The target is a DUF3757 domain-containing protein, and the sequence used here may cover just one domain of it.

Target sequence: MIRPLTPLILAGMLLPPAAADASGKQPAQDAARCPAPETVHYEAGRYRAPVRLDVGSGSGVWASTLQPNAGSPRHFSSALYYGTLAAAAPSTGVLVNCSYALHGGTEVDLAYFDRQTPDTQRNLIITLQRPSRWQLDQAPAPGQDQFYACSRSEDIRSAADCAFEPLRLE

Its binding site combines several strands with the loops around them, offering aromatic, aliphatic, polar and acidic side chains. We begin with a 65-residue minibinder that meets this site with four strands.

Starting binder: MRRVFELEVRRSGNYSRIIRVVYDEDTGHFRVHYIVRDERGRIRIDLFEVRNEEELLELLRELLR

This is the structural model for those sequences.
Amino acid sequence: MIRPLTPLILAGMLLPPAAADASGKQPAQDAARCPAPETVHYEAGRYRAPVRLDVGSGSGVWASTLQPNAGSPRHFSSALYYGTLAAAAPSTGVLVNCSYALHGGTEVDLAYFDRQTPDTQRNLIITLQRPSRWQLDQAPAPGQDQFYACSRSEDIRSAADCAFEPLRLE
Amino acid sequence: MRRVFELEVRRSGNYSRIIRVVYDEDTGHFRVHYIVRDERGRIRIDLFEVRNEEELLELLRELLR
Repeated sequence: MIRPLTPLILAGMLLPPAAADASGKQPAQDAARCPAPETVHYEAGRYRAPVRLDVGSGSGVWASTLQPNAGSPRHFSSALYYGTLAAAAPSTGVLVNCSYALHGGTEVDLAYFDRQTPDTQRNLIITLQRPSRWQLDQAPAPGQDQFYACSRSEDIRSAADCAFEPLRLE
Repeated sequence: MRRVFELEVRRSGNYSRIIRVVYDEDTGHFRVHYIVRDERGRIRIDLFEVRNEEELLELLRELLR
């Protein structure tokens, strides 16, 4: 005479993880950096990495000059900048290249190449995010613009430590 | 050890051309920056990498033409 127990229905609400969690994604326009060494690959006679910058309507690639394969990138070495360095005003200039130590014992420099004109290097104009991390690369060059490097050191471990804001292509 | 030298090829008003050569004694490679500032002060930098002195001389002949 007693009814059997009804099966327990667990209507668990499967919620995705919090949508506001820090996934590590950053807007390309707010902060940018040289490509991570893991994204730098040798193909067709060059080292290449995808561009994650949104400067204008074009797309591009980080690329080296033609050269022999000297192994994969071991780590980021430096970013090179040509322009002004100011504490009280924006430090604006050209991101000249991103440099990586290779497992073969040499270094490689990657510059920005516009995909629409793949043999044409385009100057990436940037503002430095942390100017104090950029130091004169050598004795002063002629004129007011100088070469500054953000180089691997005790305080600079990755390309993220040499972040910049992309402004435009010239 | 790195050695750097810079040559101002021309200067006239706001216009300038600079060749910067970086030699890495450990690898024997040369990195070359060719820097042109136009009359409006816009800067263009071309990067070249060459592996020995013969390639450097050929590049410099082209850039100095």

All the structures and binding outcomes below come from computation, and none has been measured. Mutations are always in the binder, and each mutant is built on and compared with the working design, the best one so far. Any residue named with a number of 65 or above is the target's.

The first mutant has R to Y at position 2, V to Q at position 4 and R to Y at position 31. On strand 1, R2 pairs with target D137 and V4 rests on Q138; on strand 3, R31 forms salt bridges with target E107 and D109. The set is predicted to be damaging. No reliable pose emerges, plausibly because two positive charges are withdrawn from an acidic surface.

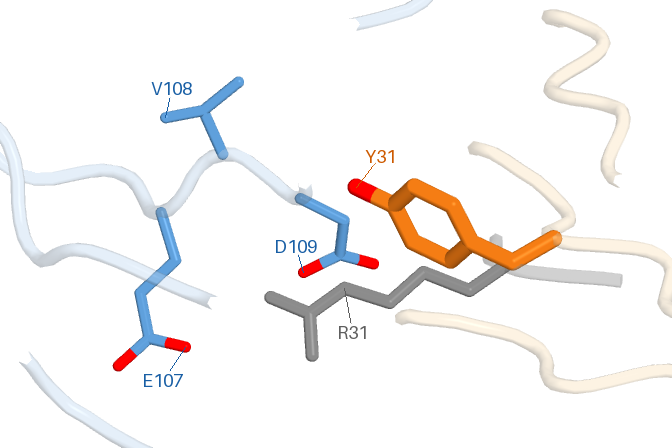
R to Y at position 31 beside target E107, V108 and D109, with the old side chain gray, the new one orange and target residues blue. In every panel, a dashed line is a polar contact in that particular model; the description keeps to bonds found in a majority of the models.

Next come R to E at position 2, R to A at position 20 and L to M at position 47. Both arginines pair with target D137, and R20, on strand 2, also lies against F147. The backbone of L47, on strand 4, hydrogen-bonds to target Q121. This mutant is a poorer predicted binder. Its placement is uncertain, but depriving D137 of both partners is a likely cause.

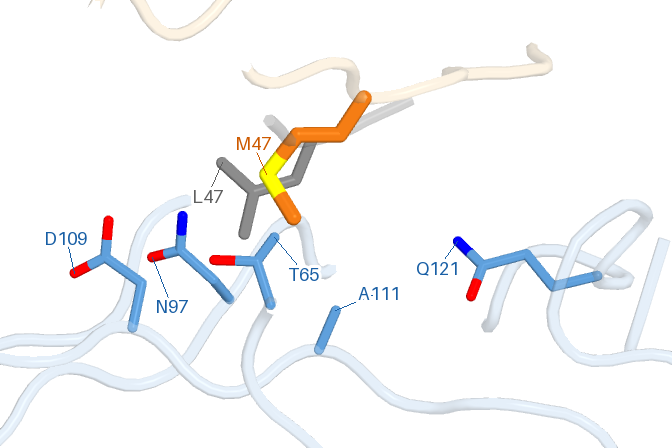
L to M at position 47, with target N97, D109 and Q121.

Now take I to R at position 18 and I to V at position 45. I18, on strand 2, touches target P142, while I45, on strand 4, sits against target Y82, V94 and V96. The modelled interaction gets much stronger, and this becomes the working design. R18 hydrogen-bonds to Y82. V45 keeps the old packing and the backbone bonds to target Q121 and N123, and adds F147. The smaller side chain may seat the strand better while arginine secures the tyrosine, though their contributions cannot be separated.

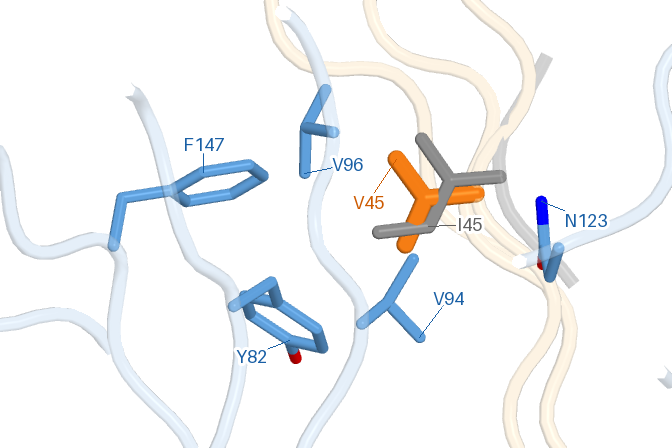
I to V at position 45 among target Y82, V94, V96 and F147.

Consider R to Q at position 18, R to M at position 37 and F to W at position 48. R18 bonds to target Y82, R37 on strand 3 pairs with D145, and F48 grazes T65. The mutant comes out far behind in the prediction. Q18 still bonds to Y82, but M37 only leans on D145, and the pose shifts, separating binder R31 from target E107. A hydrogen bond at position 18 seems insufficient by itself to hold the arrangement.

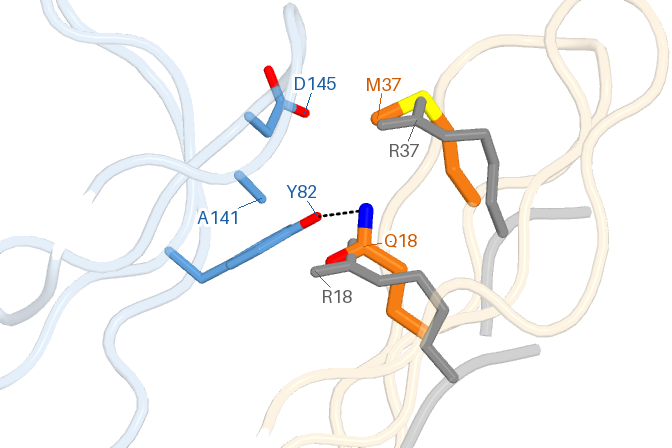
R to Q at position 18 and R to M at position 37, with target Y82, A141 and D145.

Another mutant pairs R to L at position 18 with R to T at position 44. These arginines hydrogen-bond to target Y82 and the Q121 backbone, respectively. The pair is computed to be highly unfavorable. L18 lies against target Y82 and F147 and T44 skims N123, but the binder moves, and its V45 leaves Y82. Hydrophobic contact apparently does not make up for the lost polar links.

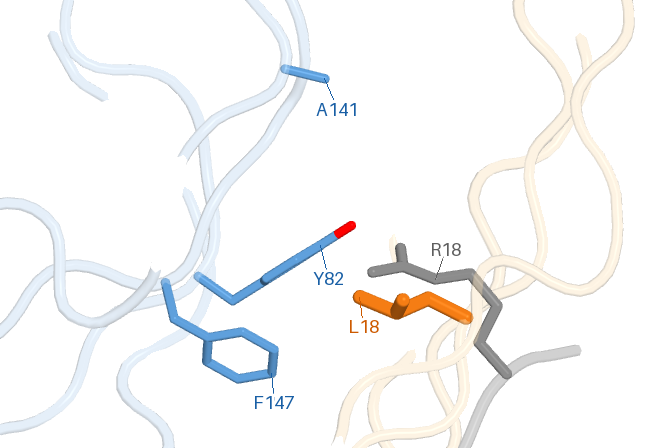
R to L at position 18, with target Y82, A141 and F147.

We turn to R to Q at position 2 and R to K at position 20. In the working design R2 only brushes target Q138, while R20 engages D137 and F147. The mutations are predicted to be severely damaging, and no dependable pose results. Position 20 is the likelier cause: lysine keeps the charge but lacks the flat guanidinium group that suits both a carboxylate and an aromatic ring.

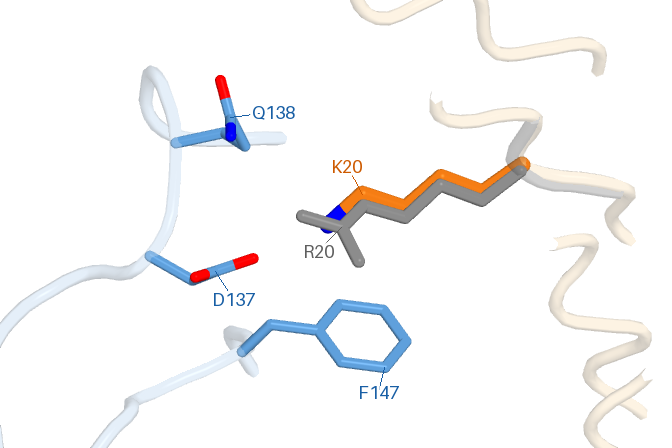
R to K at position 20, overlaid on the earlier design's pose, with target D137, Q138 and F147.

The next mutant carries R to E at position 2, L to K at position 47 and E to R at position 49. R2 brushes target Q138, L47 contacts N97 and D109, and E49, on strand 4, bonds to Q67 while lying near the like-charged D109. The modelled interaction gets weaker. K47 and R49 both pair with D109, and R49 also with target E107, but binder R31 loses its bridge to E107. The new charges may be competing with an existing one.

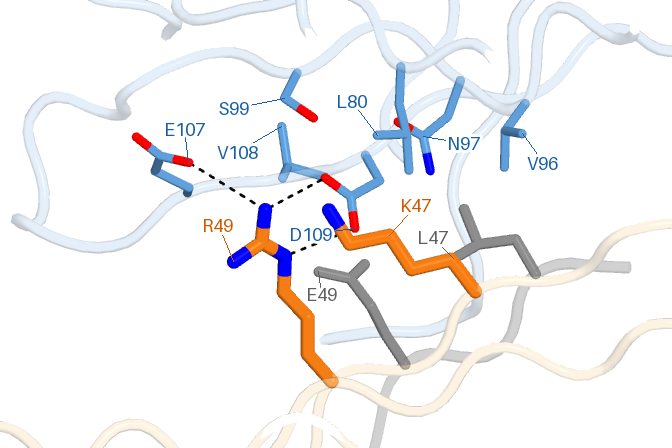
L to K at position 47 and E to R at position 49, with target N97, E107 and D109.

Compare R to A at position 2, I to L at position 43 and E to D at position 49. R2 and E49 have the contacts just described, and I43, on strand 4, rests on target Y82. These mutations are predicted to be tolerated, with no clear gain, so the working design stays. L43 still meets Y82, while A2 and D49 hardly reach the target. This suggests some latitude at all three positions.

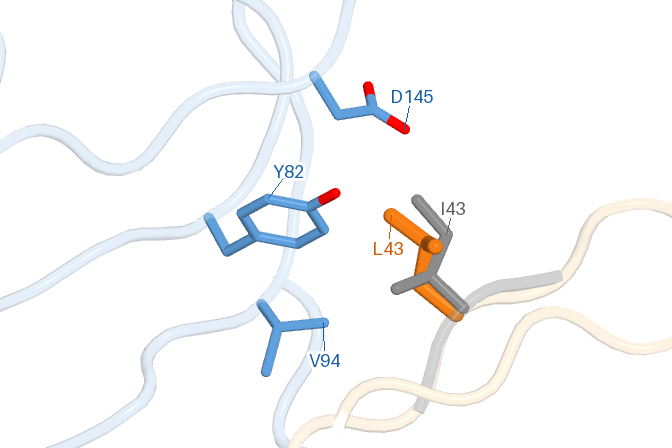
I to L at position 43, with target Y82, V94 and D145.

Now come R to T at position 18 and R to G at position 51. R18 bonds to target Y82, and R51, in a loop, touches P68. The result is a much poorer predicted binder, with no trustworthy placement. Threonine is probably too short to stand in for arginine, and glycine may also loosen the loop.

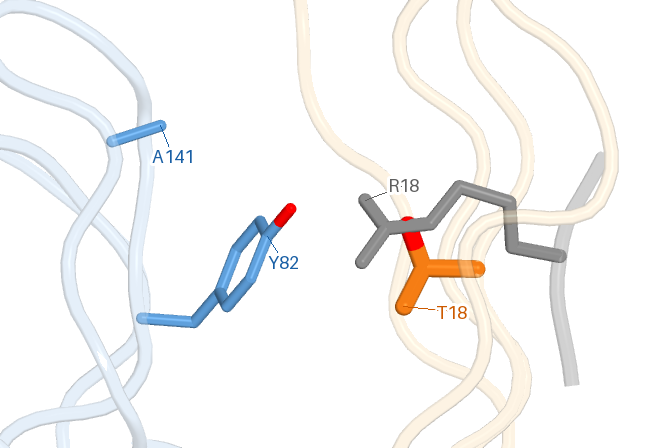
R to T at position 18, with target Y82 and A141.

Three mutations on strand 4 follow: I to V at position 43, D to F at position 46 and V to A at position 50. I43 rests on target Y82, D46 grazes Q121 and N123, and V50 has no lasting contact. The set is predicted to be advantageous and is carried forward. V43 stays on Y82, F46 lies against Q121, and binder R42 and E49 gain contacts with target E170 and T65, respectively. The broad phenyl ring may help, but no mutant tests it alone.

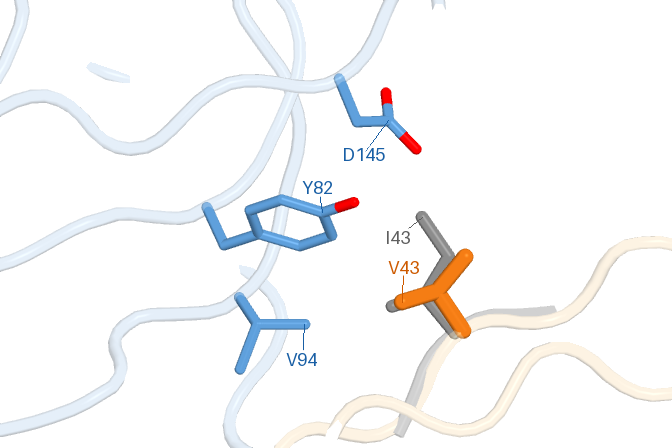
I to V at position 43, with target Y82, V94 and D145.

Take N to R at position 14, R to K at position 18 and R to E at position 40. N14 and R40 are loop residues without steady target partners, and R18 bonds to target Y82. The mutant comes out behind in the prediction. K18 scarcely reaches Y82, so the missing hydrogen bond is a reasonable explanation, although the altered loop charges could contribute.

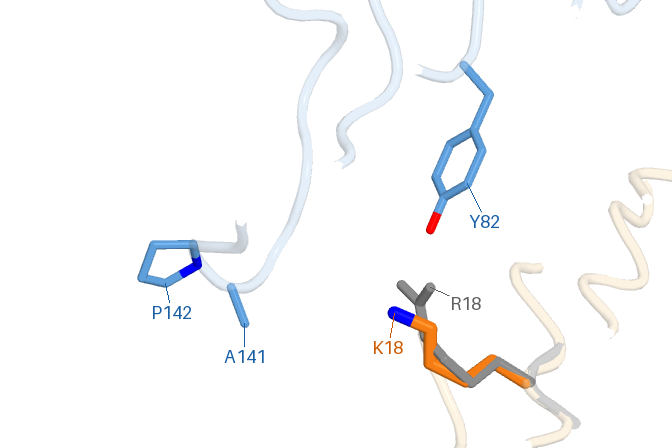
R to K at position 18, with target Y82, A141 and P142.

The following mutant has R to G at position 18, I to Y at position 35 and R to F at position 51. R18 bonds to target Y82, I35 on strand 3 covers Y82 and F147, and R51 contacts P68 and the L66 backbone. The combination is computed to be unfavorable. Y35 keeps both aromatic neighbors and F51 finds target Q67, but G18 holds nothing and binder V45 loses F147. The added rings apparently fail to repay those losses.

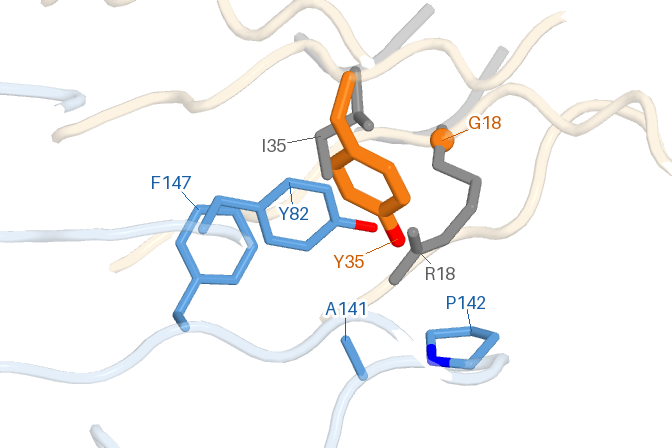
I to Y at position 35 and R to G at position 18, with target Y82, P142 and F147.

Consider R to S at position 2, R to V at position 20 and V to M at position 45. R2 now pairs with target E107, R20 engages D137 and F147, and V45 nestles among Y82, V94, V96 and F147. The modelled interaction gets far weaker, and the pose is unresolved. Valine cannot replace the salt bridge at position 20, and methionine may crowd the hydrophobic patch; either could be responsible.

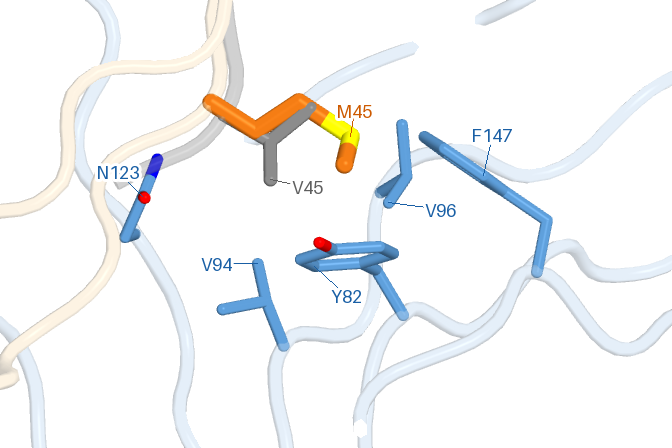
V to M at position 45, overlaid on the earlier design's pose, with target Y82, V94, V96 and F147.

Next are R to K at position 20, V to H at position 45 and F to R at position 46. R20 and V45 sit as before, and F46 lies against target Q121. This set is predicted to be very damaging. The binder cannot be placed with confidence. Lysine at position 20 is again suspect, as is a larger, polar histidine in a hydrophobic setting.

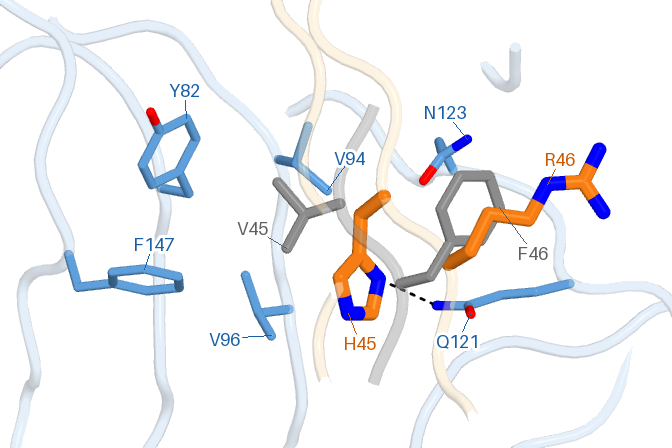
V to H at position 45 and F to R at position 46, with target Y82, V94, V96 and Q121.

Another mutant combines L to F at position 7, L to K at position 47 and L to E at position 64. L7, on strand 1, and L64, in the helix, have no regular target contact; L47 touches target N97 and D109. It comes out ahead in the prediction and becomes the working design. K47 hydrogen-bonds to N97 and forms a salt bridge with D109, while F7 and E64 stay off the interface. Lysine is the likeliest contributor, though it is not isolated. Unlike the earlier K47 mutant, this one retains R2 and E49, and R31 keeps its bridge to target E107.

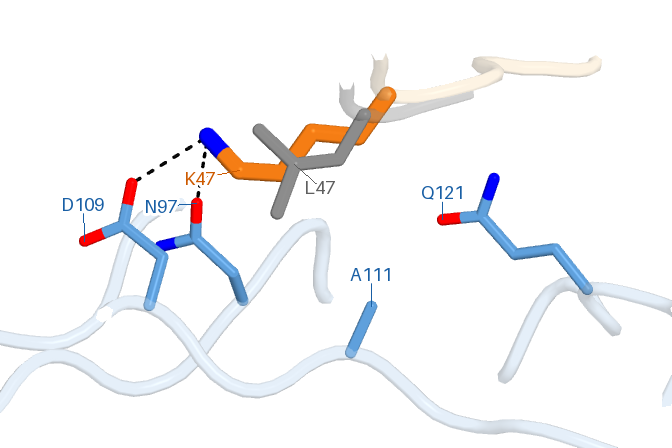
L to K at position 47, with target N97, D109, A111 and Q121.

Now take E to D at position 6 and R to E at position 42. E6, on strand 1, grazes target A141, and R42, on strand 4, grazes E170. The pair is computed to be strongly unfavorable. D6 remains marginal, but E42 puts a negative charge beside E170. The pose shifts, and binder R31 and K47 lose their bonds to target E107 and N97, respectively. Repulsion at the rim may therefore disturb the whole interface.

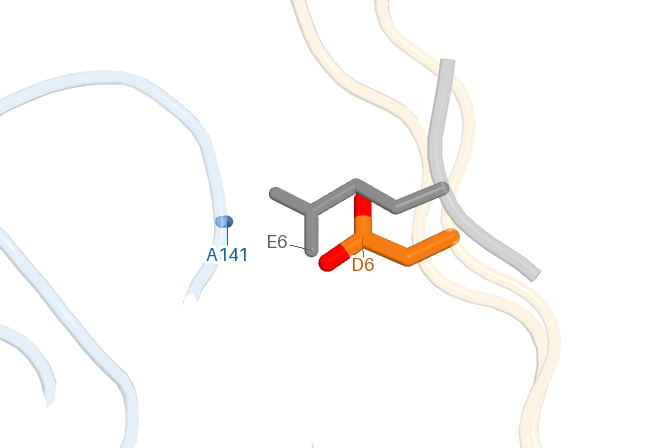
E to D at position 6, with target A141.

We turn to S to R at position 12 and R to K at position 18. S12, on strand 1, has no stable target partner, and R18 bonds to target Y82. The mutant is a poorer predicted binder. R12 finds no partner either, and K18 again only skims Y82, suggesting that positive charge alone does not satisfy position 18.

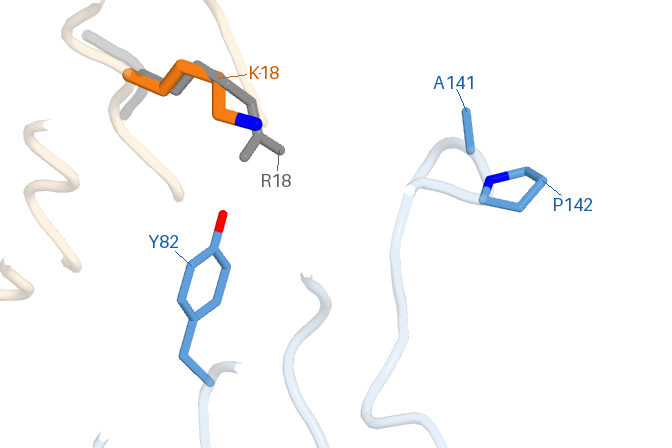
R to K at position 18 near target Y82, A141 and P142.

Consider R to Q at position 20, R to L at position 42 and R to M at position 44. R20 holds target D137 and F147, while R42 and R44 lightly touch E170, and R44 also N123. The mutant falls far behind in the prediction. It adopts a different pose, with Q20 on target Q138 and both L42 and M44 on Q121. Losing the D137 salt bridge may free the binder to settle elsewhere.

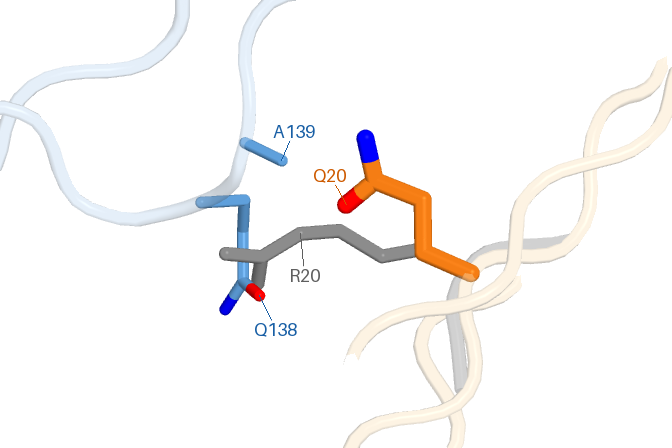
R to Q at position 20, with the old binder overlaid on the new pose, beside target Q138 and A139.

The best design overall is the current working design, a far better predicted binder than the start, with a confidently modelled interface. It carries L to F at position 7, I to R at 18, I to V at 43 and 45, D to F at 46, L to K at 47, V to A at 50 and L to E at 64.

Final binder: MRRVFEFEVRRSGNYSRRIRVVYDEDTGHFRVHYIVRDERGRVRVFKFEARNEEELLELLRELER

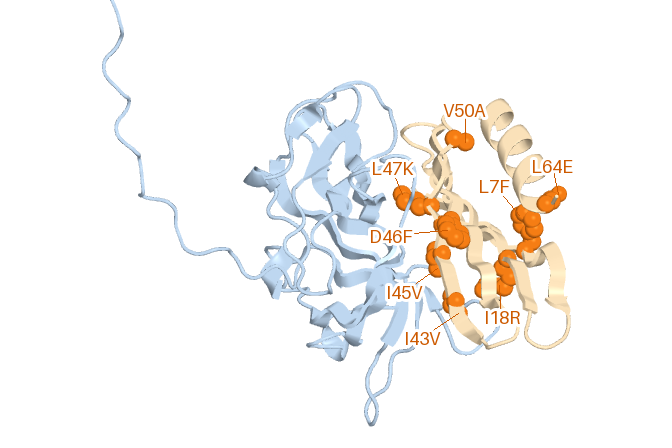
The final complex, with the target pale blue, the binder pale orange and side chains that differ from the start as orange spheres.

What does this target want from a binder? The predictions favor compact hydrophobic side chains over target Y82, V94, V96 and F147: valine at binder position 45, with its backbone bonded to target N123, supported by I35 and an aliphatic residue at 43. They favor arginine at 18, to hydrogen-bond with target Y82, and at 20, to span target D137 and F147. Every mutant replacing either arginine falls behind, even with lysine, though each also carries other mutations.

Around this center, the predictions favor positive partners for the target's acids: binder R31 for E107 and D109, R37 for D145, and K47 for D109 and nearby N97. Phenylalanine at 46, against target Q121, may also help. Since the mutations come in groups, the cautions are inferences: avoid bulky or polar residues at 45, an acid at 42 facing target E170, and an extra arginine at 49 that could compete with binder R31.